# Minibinder design against a DMP19 domain protein

The target is the DNA mimic protein DMP19 C-terminal domain-containing protein from Flavobacteriaceae.

Target sequence: MTEIDFALNQTQDTEIIELVGTVLWNKSSELGSFEALSPPEQTFIYIDIFESELLNGGLFDFFYNTSGAYAHQVLEAYQAIGAYDSVNIVAQAIHCFPELPIPKDIFKRRSYMANLDDTIKTQWENLEVSFLDSKEDIVALLITYIKAHKTRFEY

Starting binder: SDEILEFFLKSLKNALDQIIEKIEESDDDDDDDDDDEIIELVIHTLMAIVRRLFLHIRKQQQQQ

This is the structural model for those sequences.
Amino acid sequence: MTEIDFALNQTQDTEIIELVGTVLWNKSSELGSFEALSPPEQTFIYIDIFESELLNGGLFDFFYNTSGAYAHQVLEAYQAIGAYDSVNIVAQAIHCFPELPIPKDIFKRRSYMANLDDTIKTQWENLEVSFLDSKEDIVALLITYIKAHKTRFEY
Amino acid sequence: SDEILEFFLKSLKNALDQIIEKIEESDDDDDDDDDDEIIELVIHTLMAIVRRLFLHIRKQQQQQ
């Protein structure tokens, strides 16, 4: 029985997600990058990164930290699982930047952020509230997505 | 259950072993930027596993 099979055998959806996350984080670390994961595995990990950063420090910290290099991949990941309310929120946050695509280079990205006015920071805070209040069931969408792509999650 | 706890503990040990390996390899005086990215990835892996382990333990305590 693979580690993914063990995770998918759990009865609680949050346990499934937590165990899949553990598998994929270890796999990415052993391979040395997120880009070495299969595209469906990357979809999972980018959503996991975003939600972790959002809960710890909001949208400002997500963009400010190394996670900000993955902003467009996070948008694509929510699209891939069909989380269209989350897509709308993430897209609005991304479009607050003066130029797109958002720089992958952390120093250039932080330079843009140092010049953002308070109205952008307030907008990001409002988008954070919208994300946390959303009725969109990300856990259910992720489990459906994992099961649909199960052969790409082997570990 | 015991199996889930064992899964997290095995995963945590694997992440710790990776950090130790990367620390021992960081004496290479070329590729410092690559080493920093890989070390950061392994540290974030450890943090993700520890958070999940903590949530599991809290859930077990709430079910008592």

All structures and binding effects here come from computation rather than measurement.

## R to Y at position 51, R to I at position 52

This candidate is predicted to stick far worse than the starting design and has no reliable pose. Binder R52 normally lies against target E18, G21 and T22, hydrogen-bonds to the E18 backbone and forms a salt bridge with D48, while binder R51 only grazes target S52. Removing two positive charges beside an acidic patch is a plausible cause. The starting design remains the baseline, the best so far, on which each candidate is built.

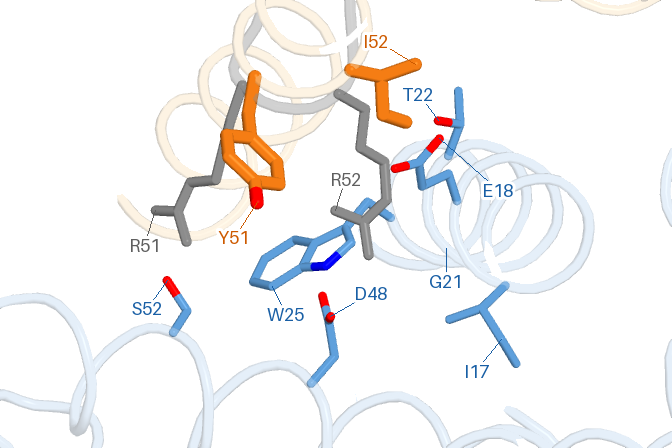
R to Y at 51 and R to I at 52, overlaid on the earlier pose near target E18, T22 and D48, with old side chains gray, new ones orange and target residues blue. These views use one predicted model apiece and draw its polar contacts as dashes; the text counts only contacts that most of the models share.

## F to Y at position 7, R to F at position 51

In silico, these swaps should lower affinity sharply, and no dependable pose emerges. In the baseline, binder F7 nestles among target E3, F6, L19, T22 and V23. Tyrosine's hydroxyl may be unwelcome in that largely nonpolar site, though the lost charge at 51 could also contribute.

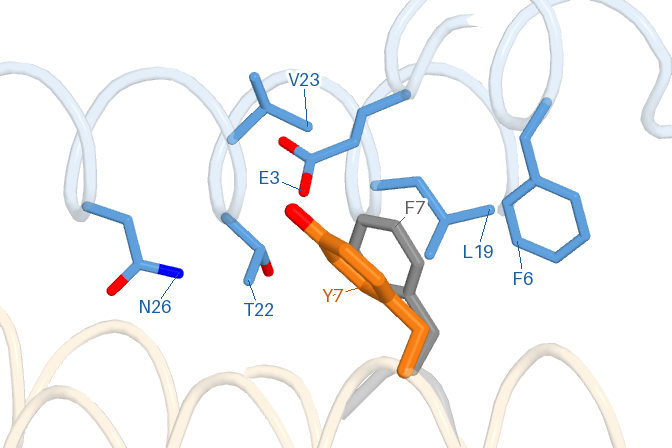
F to Y at 7, with target F6, L19, T22 and V23.

## F to I at position 7, A to T at position 15

The model says this pair greatly weakens the interface, leaving the pose uncertain. Isoleucine is hydrophobic but may not fill the space occupied by the binder's F7 ring. Binder A15 only brushes target N26, and threonine there is less favorable for a helix.

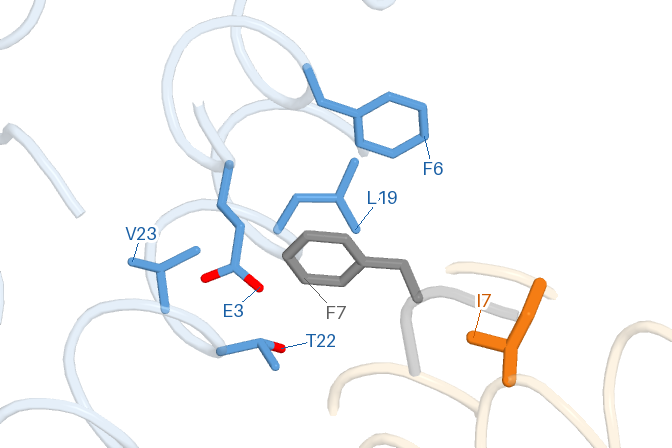
F to I at 7, overlaid on the earlier pose near target F6, L19 and V23.

## F to V at position 8, K to Q at position 59

Adding these swaps should make predicted binding much weaker, with no trustworthy pose. Binder F8 covers target L19 and T22, which the shorter valine may struggle to reach. Binder K59 hydrogen-bonds to target Q12 and pairs with E15, a salt bridge that neutral glutamine cannot make.

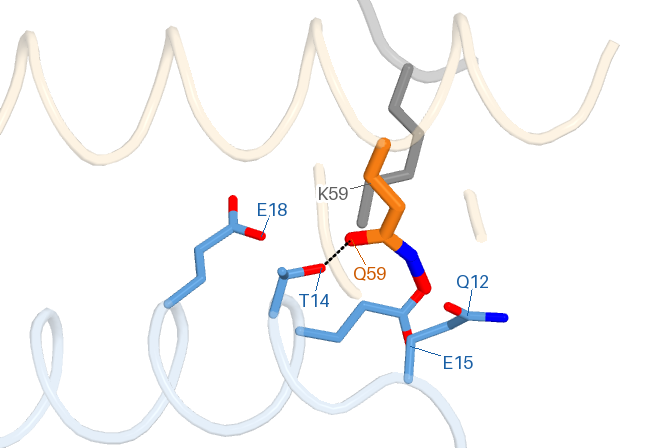
K to Q at 59, with target Q12 and E15.

## I to V at position 38, L to M at position 41

This variant is expected to be less able to bind than the baseline. Binder V38 skims target G32, as isoleucine did. Binder M41 keeps leucine's contacts with target S29, G32, S33 and F34 and adds S28, while binder T45 gains a hydrogen bond to S29. These contacts do not explain the decline.

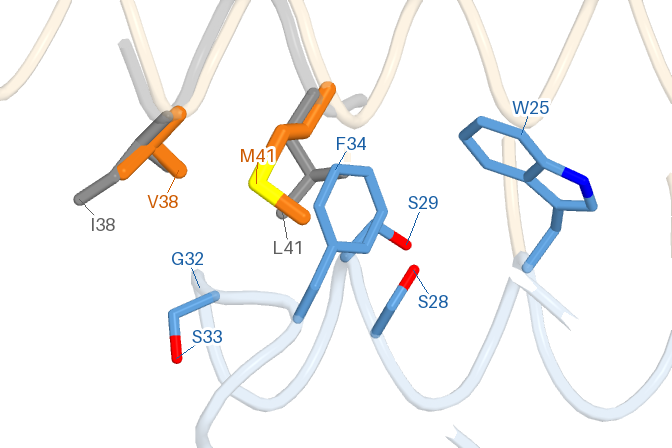
I to V at 38 and L to M at 41, with target S28, S29, G32, S33 and F34.

## L to F at position 41, L to Y at position 55

The predicted affinity trails the baseline's by a wide margin, and the pose is unresolved. Binder L41 rests against target S29 and the G32 to F34 loop, where a rigid ring might fit poorly. Binder L55 has no lasting target contact, but tyrosine's effect there cannot be separated out.

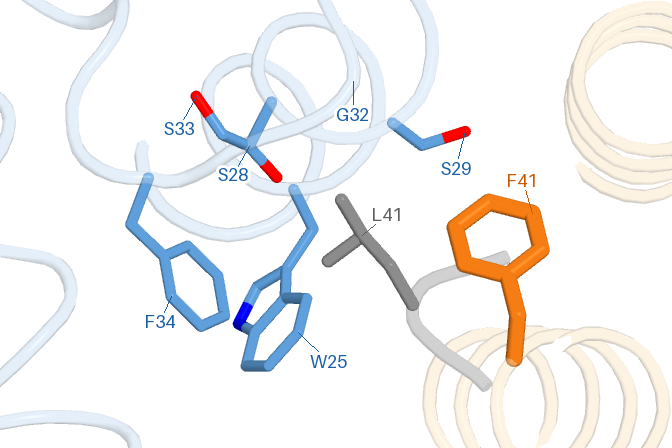
L to F at 41, overlaid on the earlier pose near target S29, G32, S33 and F34.

## F to Y at position 7, K to V at position 59

The binder bearing these swaps is predicted to stick far worse, without a settled pose. Tyrosine at 7 fares poorly with a second partner, adding suspicion to its hydroxyl. However, valine also removes the groups that let binder K59 engage target Q12 and E15.

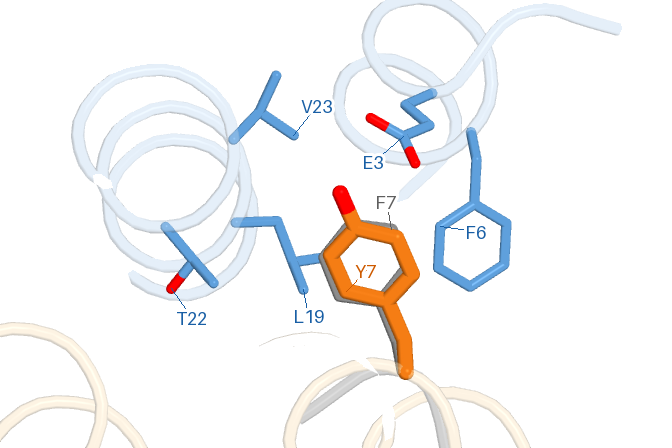
F to Y at 7, with target E3, F6, L19, T22 and V23.

## N to R at position 14, L to M at position 55

In silico, this pair should raise affinity greatly. Binder N14 hydrogen-bonds to target N26 and E30, whereas R14 forms salt bridges with target E3 and E30. Binder M55 now grazes target E18, and binder I4 gains contact with E15. A long, positive side chain between two glutamates is the likeliest explanation, although neither swap is tested alone. Both enter the baseline.

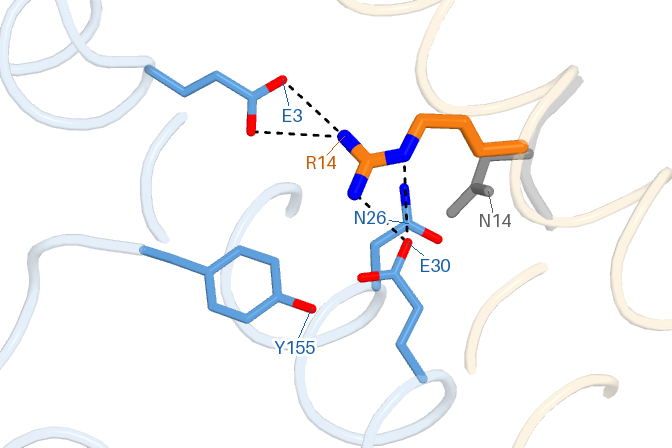
N to R at 14, with target E3, N26 and E30.

## F to L at position 8, T to A at position 45

The model says these swaps strengthen the interface. Binder L8 retains phenylalanine's contacts with target L19 and T22. Binder A45 still touches target W25 but gives up threonine's hydrogen bond to that backbone and its packing against N26 and S29.

Elsewhere, binder S11 adds a hydrogen bond to target N26 and binder E40 adds one to T66, while binder L41 leaves S29 and G32. Smaller side chains may let the helices settle differently. Both swaps are carried forward.

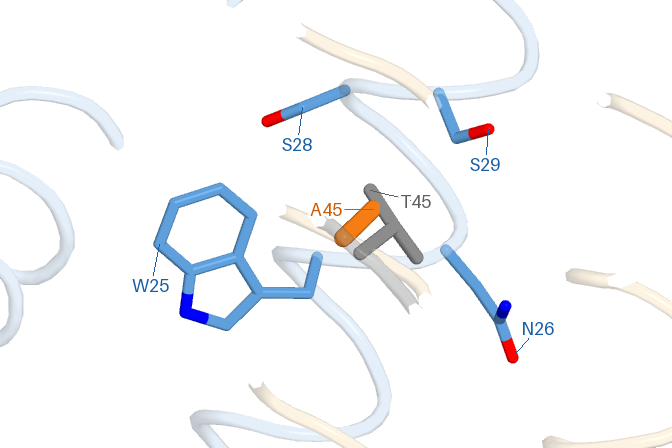
T to A at 45, with target W25, N26 and S29.

## L to V at position 8, R to A at position 51

Adding this pair should make predicted binding much weaker, and no reliable pose is found. Valine may again be too short to cover target L19 and T22. In the current baseline, binder R51 also has a salt bridge to target E18, which alanine cannot supply.

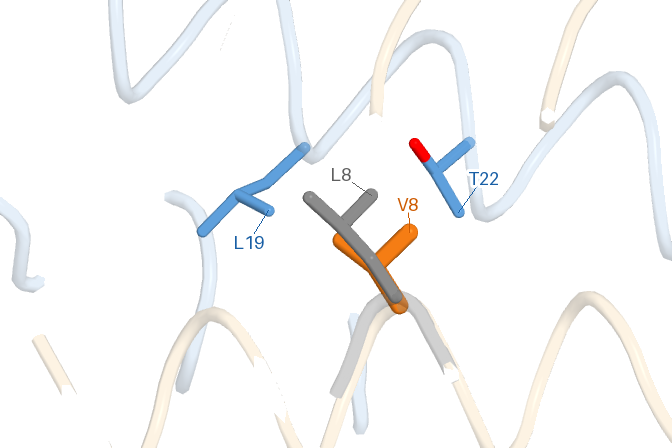
L to V at 8, with target L19 and T22.

## H to Y at position 44, R to H at position 52

This variant is expected to be far less able to bind. Binder Y44 keeps target W25, reaches I49 and hydrogen-bonds to E53. Binder H52 preserves arginine's packing and hydrogen-bonds to target D48, but loses the salt bridges to E18 and D48 and the bond to the E18 backbone.

Binder R51 picks up target D48 and S52, while the hydrogen bonds gained by binder S11 and E40 disappear. Mostly neutral histidine probably substitutes poorly for arginine here.

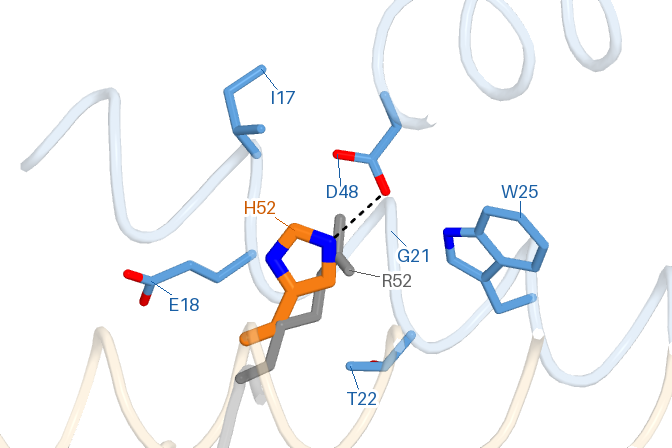
R to H at 52, with target E18, G21, T22 and D48.

## D to E at position 34, V to R at position 42

The computed affinity roughly equals the baseline's. Binder position 34 makes no sustained contact with either residue. Binder R42 touches target S29, as valine did, and adds a hydrogen bond to its backbone. The extra bond brings no evident net gain, and the baseline stands.

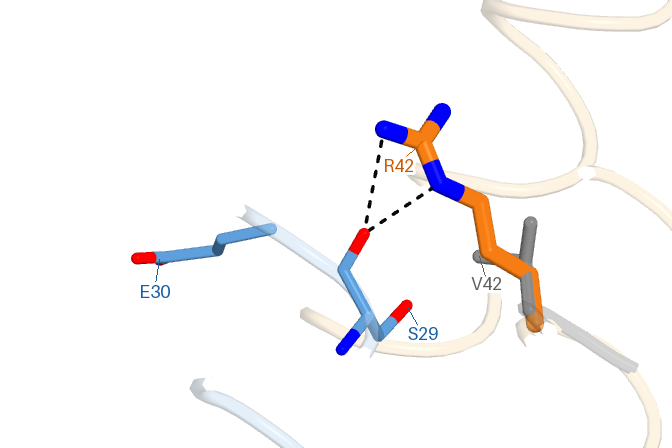
V to R at 42, with target S29 and E30.

## I to R at position 4, R to F at position 14

This candidate is predicted to stick far worse and cannot be placed with confidence. Binder I4 lies against target Q10, E15 and L19, and arginine may disturb that packing. Phenylalanine at 14 cannot form the salt bridge to target E3, the one that binder R14 still holds in this baseline.

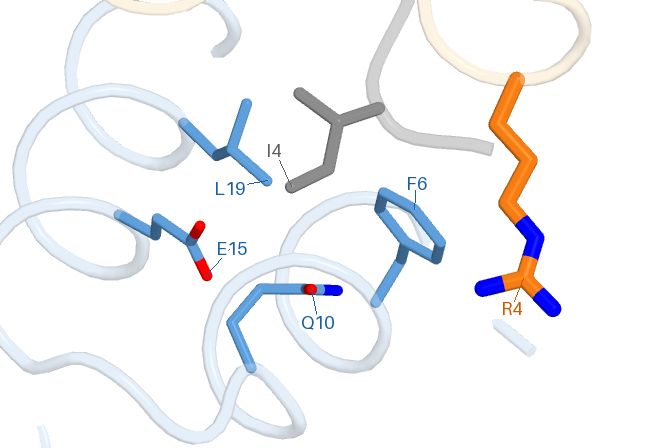
I to R at 4, overlaid on the earlier pose near target Q10, E15 and L19.

## A to S at position 48, R to P at position 52

In silico, these swaps should lower affinity steeply, with no credible pose. Serine puts a polar group where binder A48 meets the ring of target W25. Proline removes the salt bridges to target E18 and D48 and probably distorts the binder's second helix.

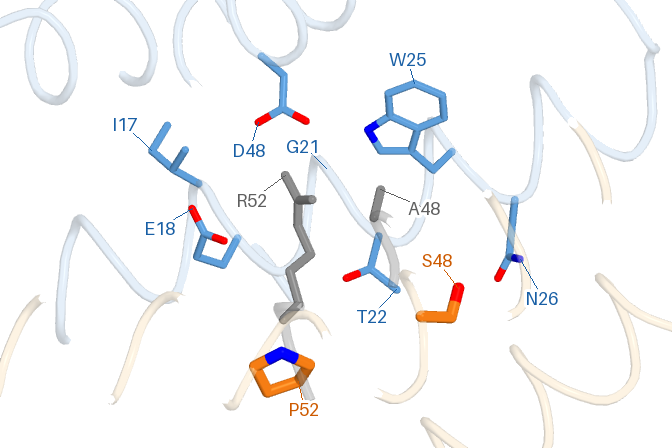
A to S at 48 and R to P at 52, overlaid on the earlier pose near target E18, W25 and D48.

## F to T at position 7, E to K at position 40

The model says this pair severely weakens the interface, and the pose is undetermined. Small, polar threonine is unlikely to replace the binder's F7 ring against target F6, L19 and V23. Lysine also reverses the charge of binder E40, which hydrogen-bonds to target T66.

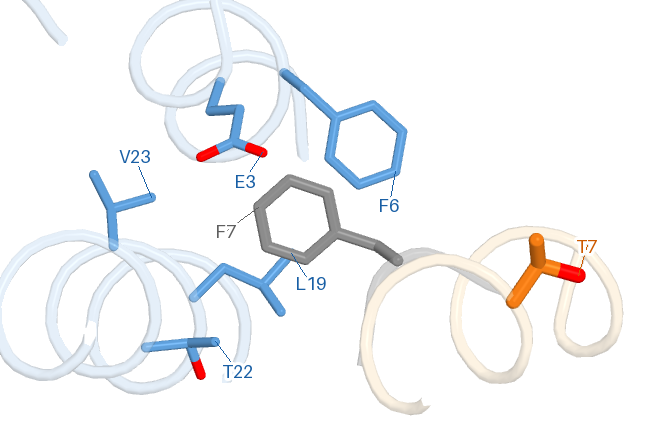
F to T at 7, overlaid on the earlier pose near target F6, L19 and V23.

## E to H at position 40, R to N at position 52

Adding these swaps should make predicted binding weaker. Binder H40 loses steady contact with target T66. Binder N52 hydrogen-bonds to target T22 and the E18 backbone but lacks both of arginine's salt bridges. Binder R51 gains a bridge to target D48, while binder K59 loses its bridge to E15. Neutral hydrogen bonds seem to compensate only partly for the lost charge pairs.

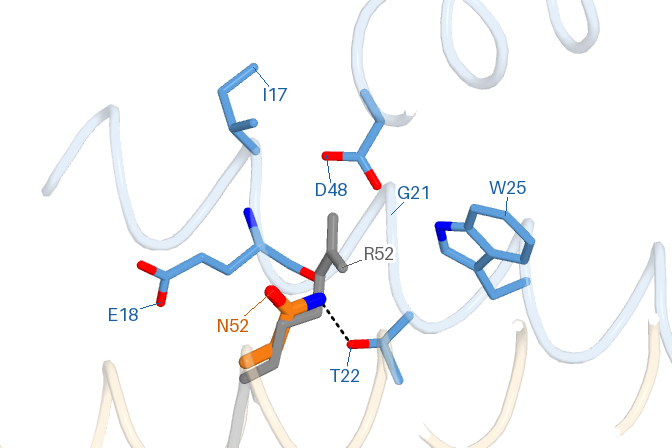
R to N at 52, with target E18, T22 and D48.

## D to E at position 34, H to M at position 44

This variant is expected to be about as able to bind as the baseline, which is retained. Binder E34 again has no lasting target contact. Binder M44 keeps histidine's contact with target W25 and extends to F34 and I49, so this nonpolar surface apparently tolerates methionine without rewarding it.

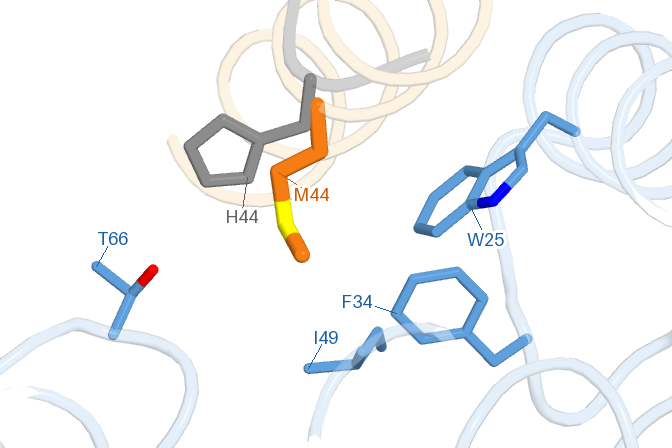
H to M at 44, with target W25, F34 and I49.

## I to V at position 4, S to V at position 11

The predicted affinity about matches the baseline's, so neither swap is kept. Binder V4 retains target L19 but loses Q10 and E15. Binder V11 trades hydrogen bonds to target N26 for packing against T22 and N26. Binder K10 gains a salt bridge to target E3 as binder K59 loses its bridge to E15, and the gains and losses may cancel.

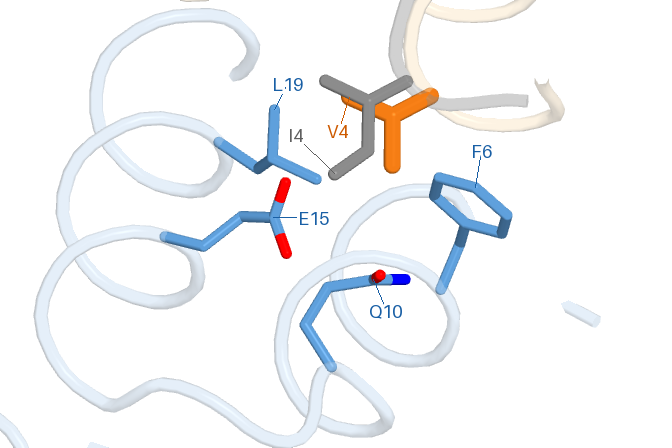
I to V at 4, with target Q10, E15 and L19.

## L to I at position 8, E to F at position 40

The binder bearing this pair is predicted to stick worse than the baseline. Binder I8 touches target L19 but no longer T22, and binder F40 loses the hold on T66. Binder R14 regains its bridge to target E30, while binder S11 loses a hydrogen bond to N26. Isoleucine, like valine, branches next to the backbone, which may suit position 8 poorly.

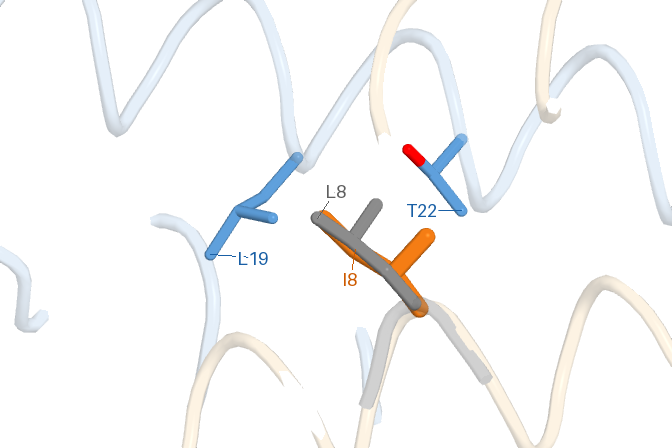
L to I at 8, with target L19 and T22.

## What this target wants from a binder

The best design carries F to L at position 8, N to R at position 14, T to A at position 45 and L to M at position 55. It is predicted to bind far better than the start, in a confidently modelled pose.

Final binder: SDEILEFLLKSLKRALDQIIEKIEESDDDDDDDDDDEIIELVIHALMAIVRRLFMHIRKQQQQQ

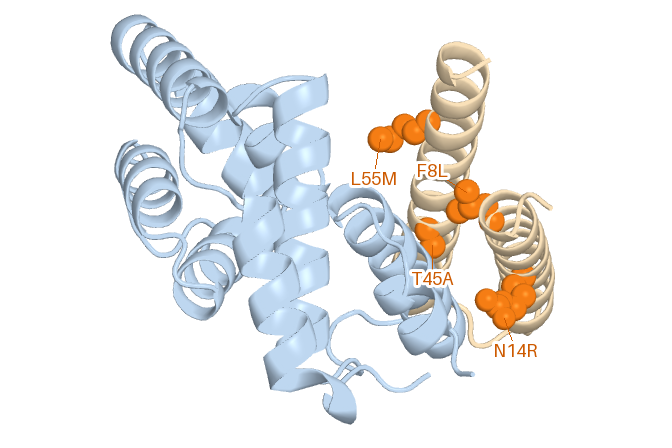
The final complex, with the target pale blue, the binder pale orange and side chains that differ from the start as orange spheres.

Because every candidate combines two swaps, preferences at single positions are inferences. On the binder's first helix, the predictions favor phenylalanine at 7 and leucine at 8 over the target patch around L19 and T22, with an aliphatic residue at 4. On the second helix, they favor alanines at 45 and 48 against target W25, leucine at 41 beside F34, and glutamate at 40 to bond with T66.

The predictions also favor positive side chains facing the target's acids: binder R14 at E3, R51 at E18, R52 at E18 and D48, and K59 at E15. Binder positions 11, 34, 42 and 44 appear to allow some variation. The changes to avoid are replacing F7 or E40, putting valine or isoleucine at 8, and removing those positive charges, particularly at 52.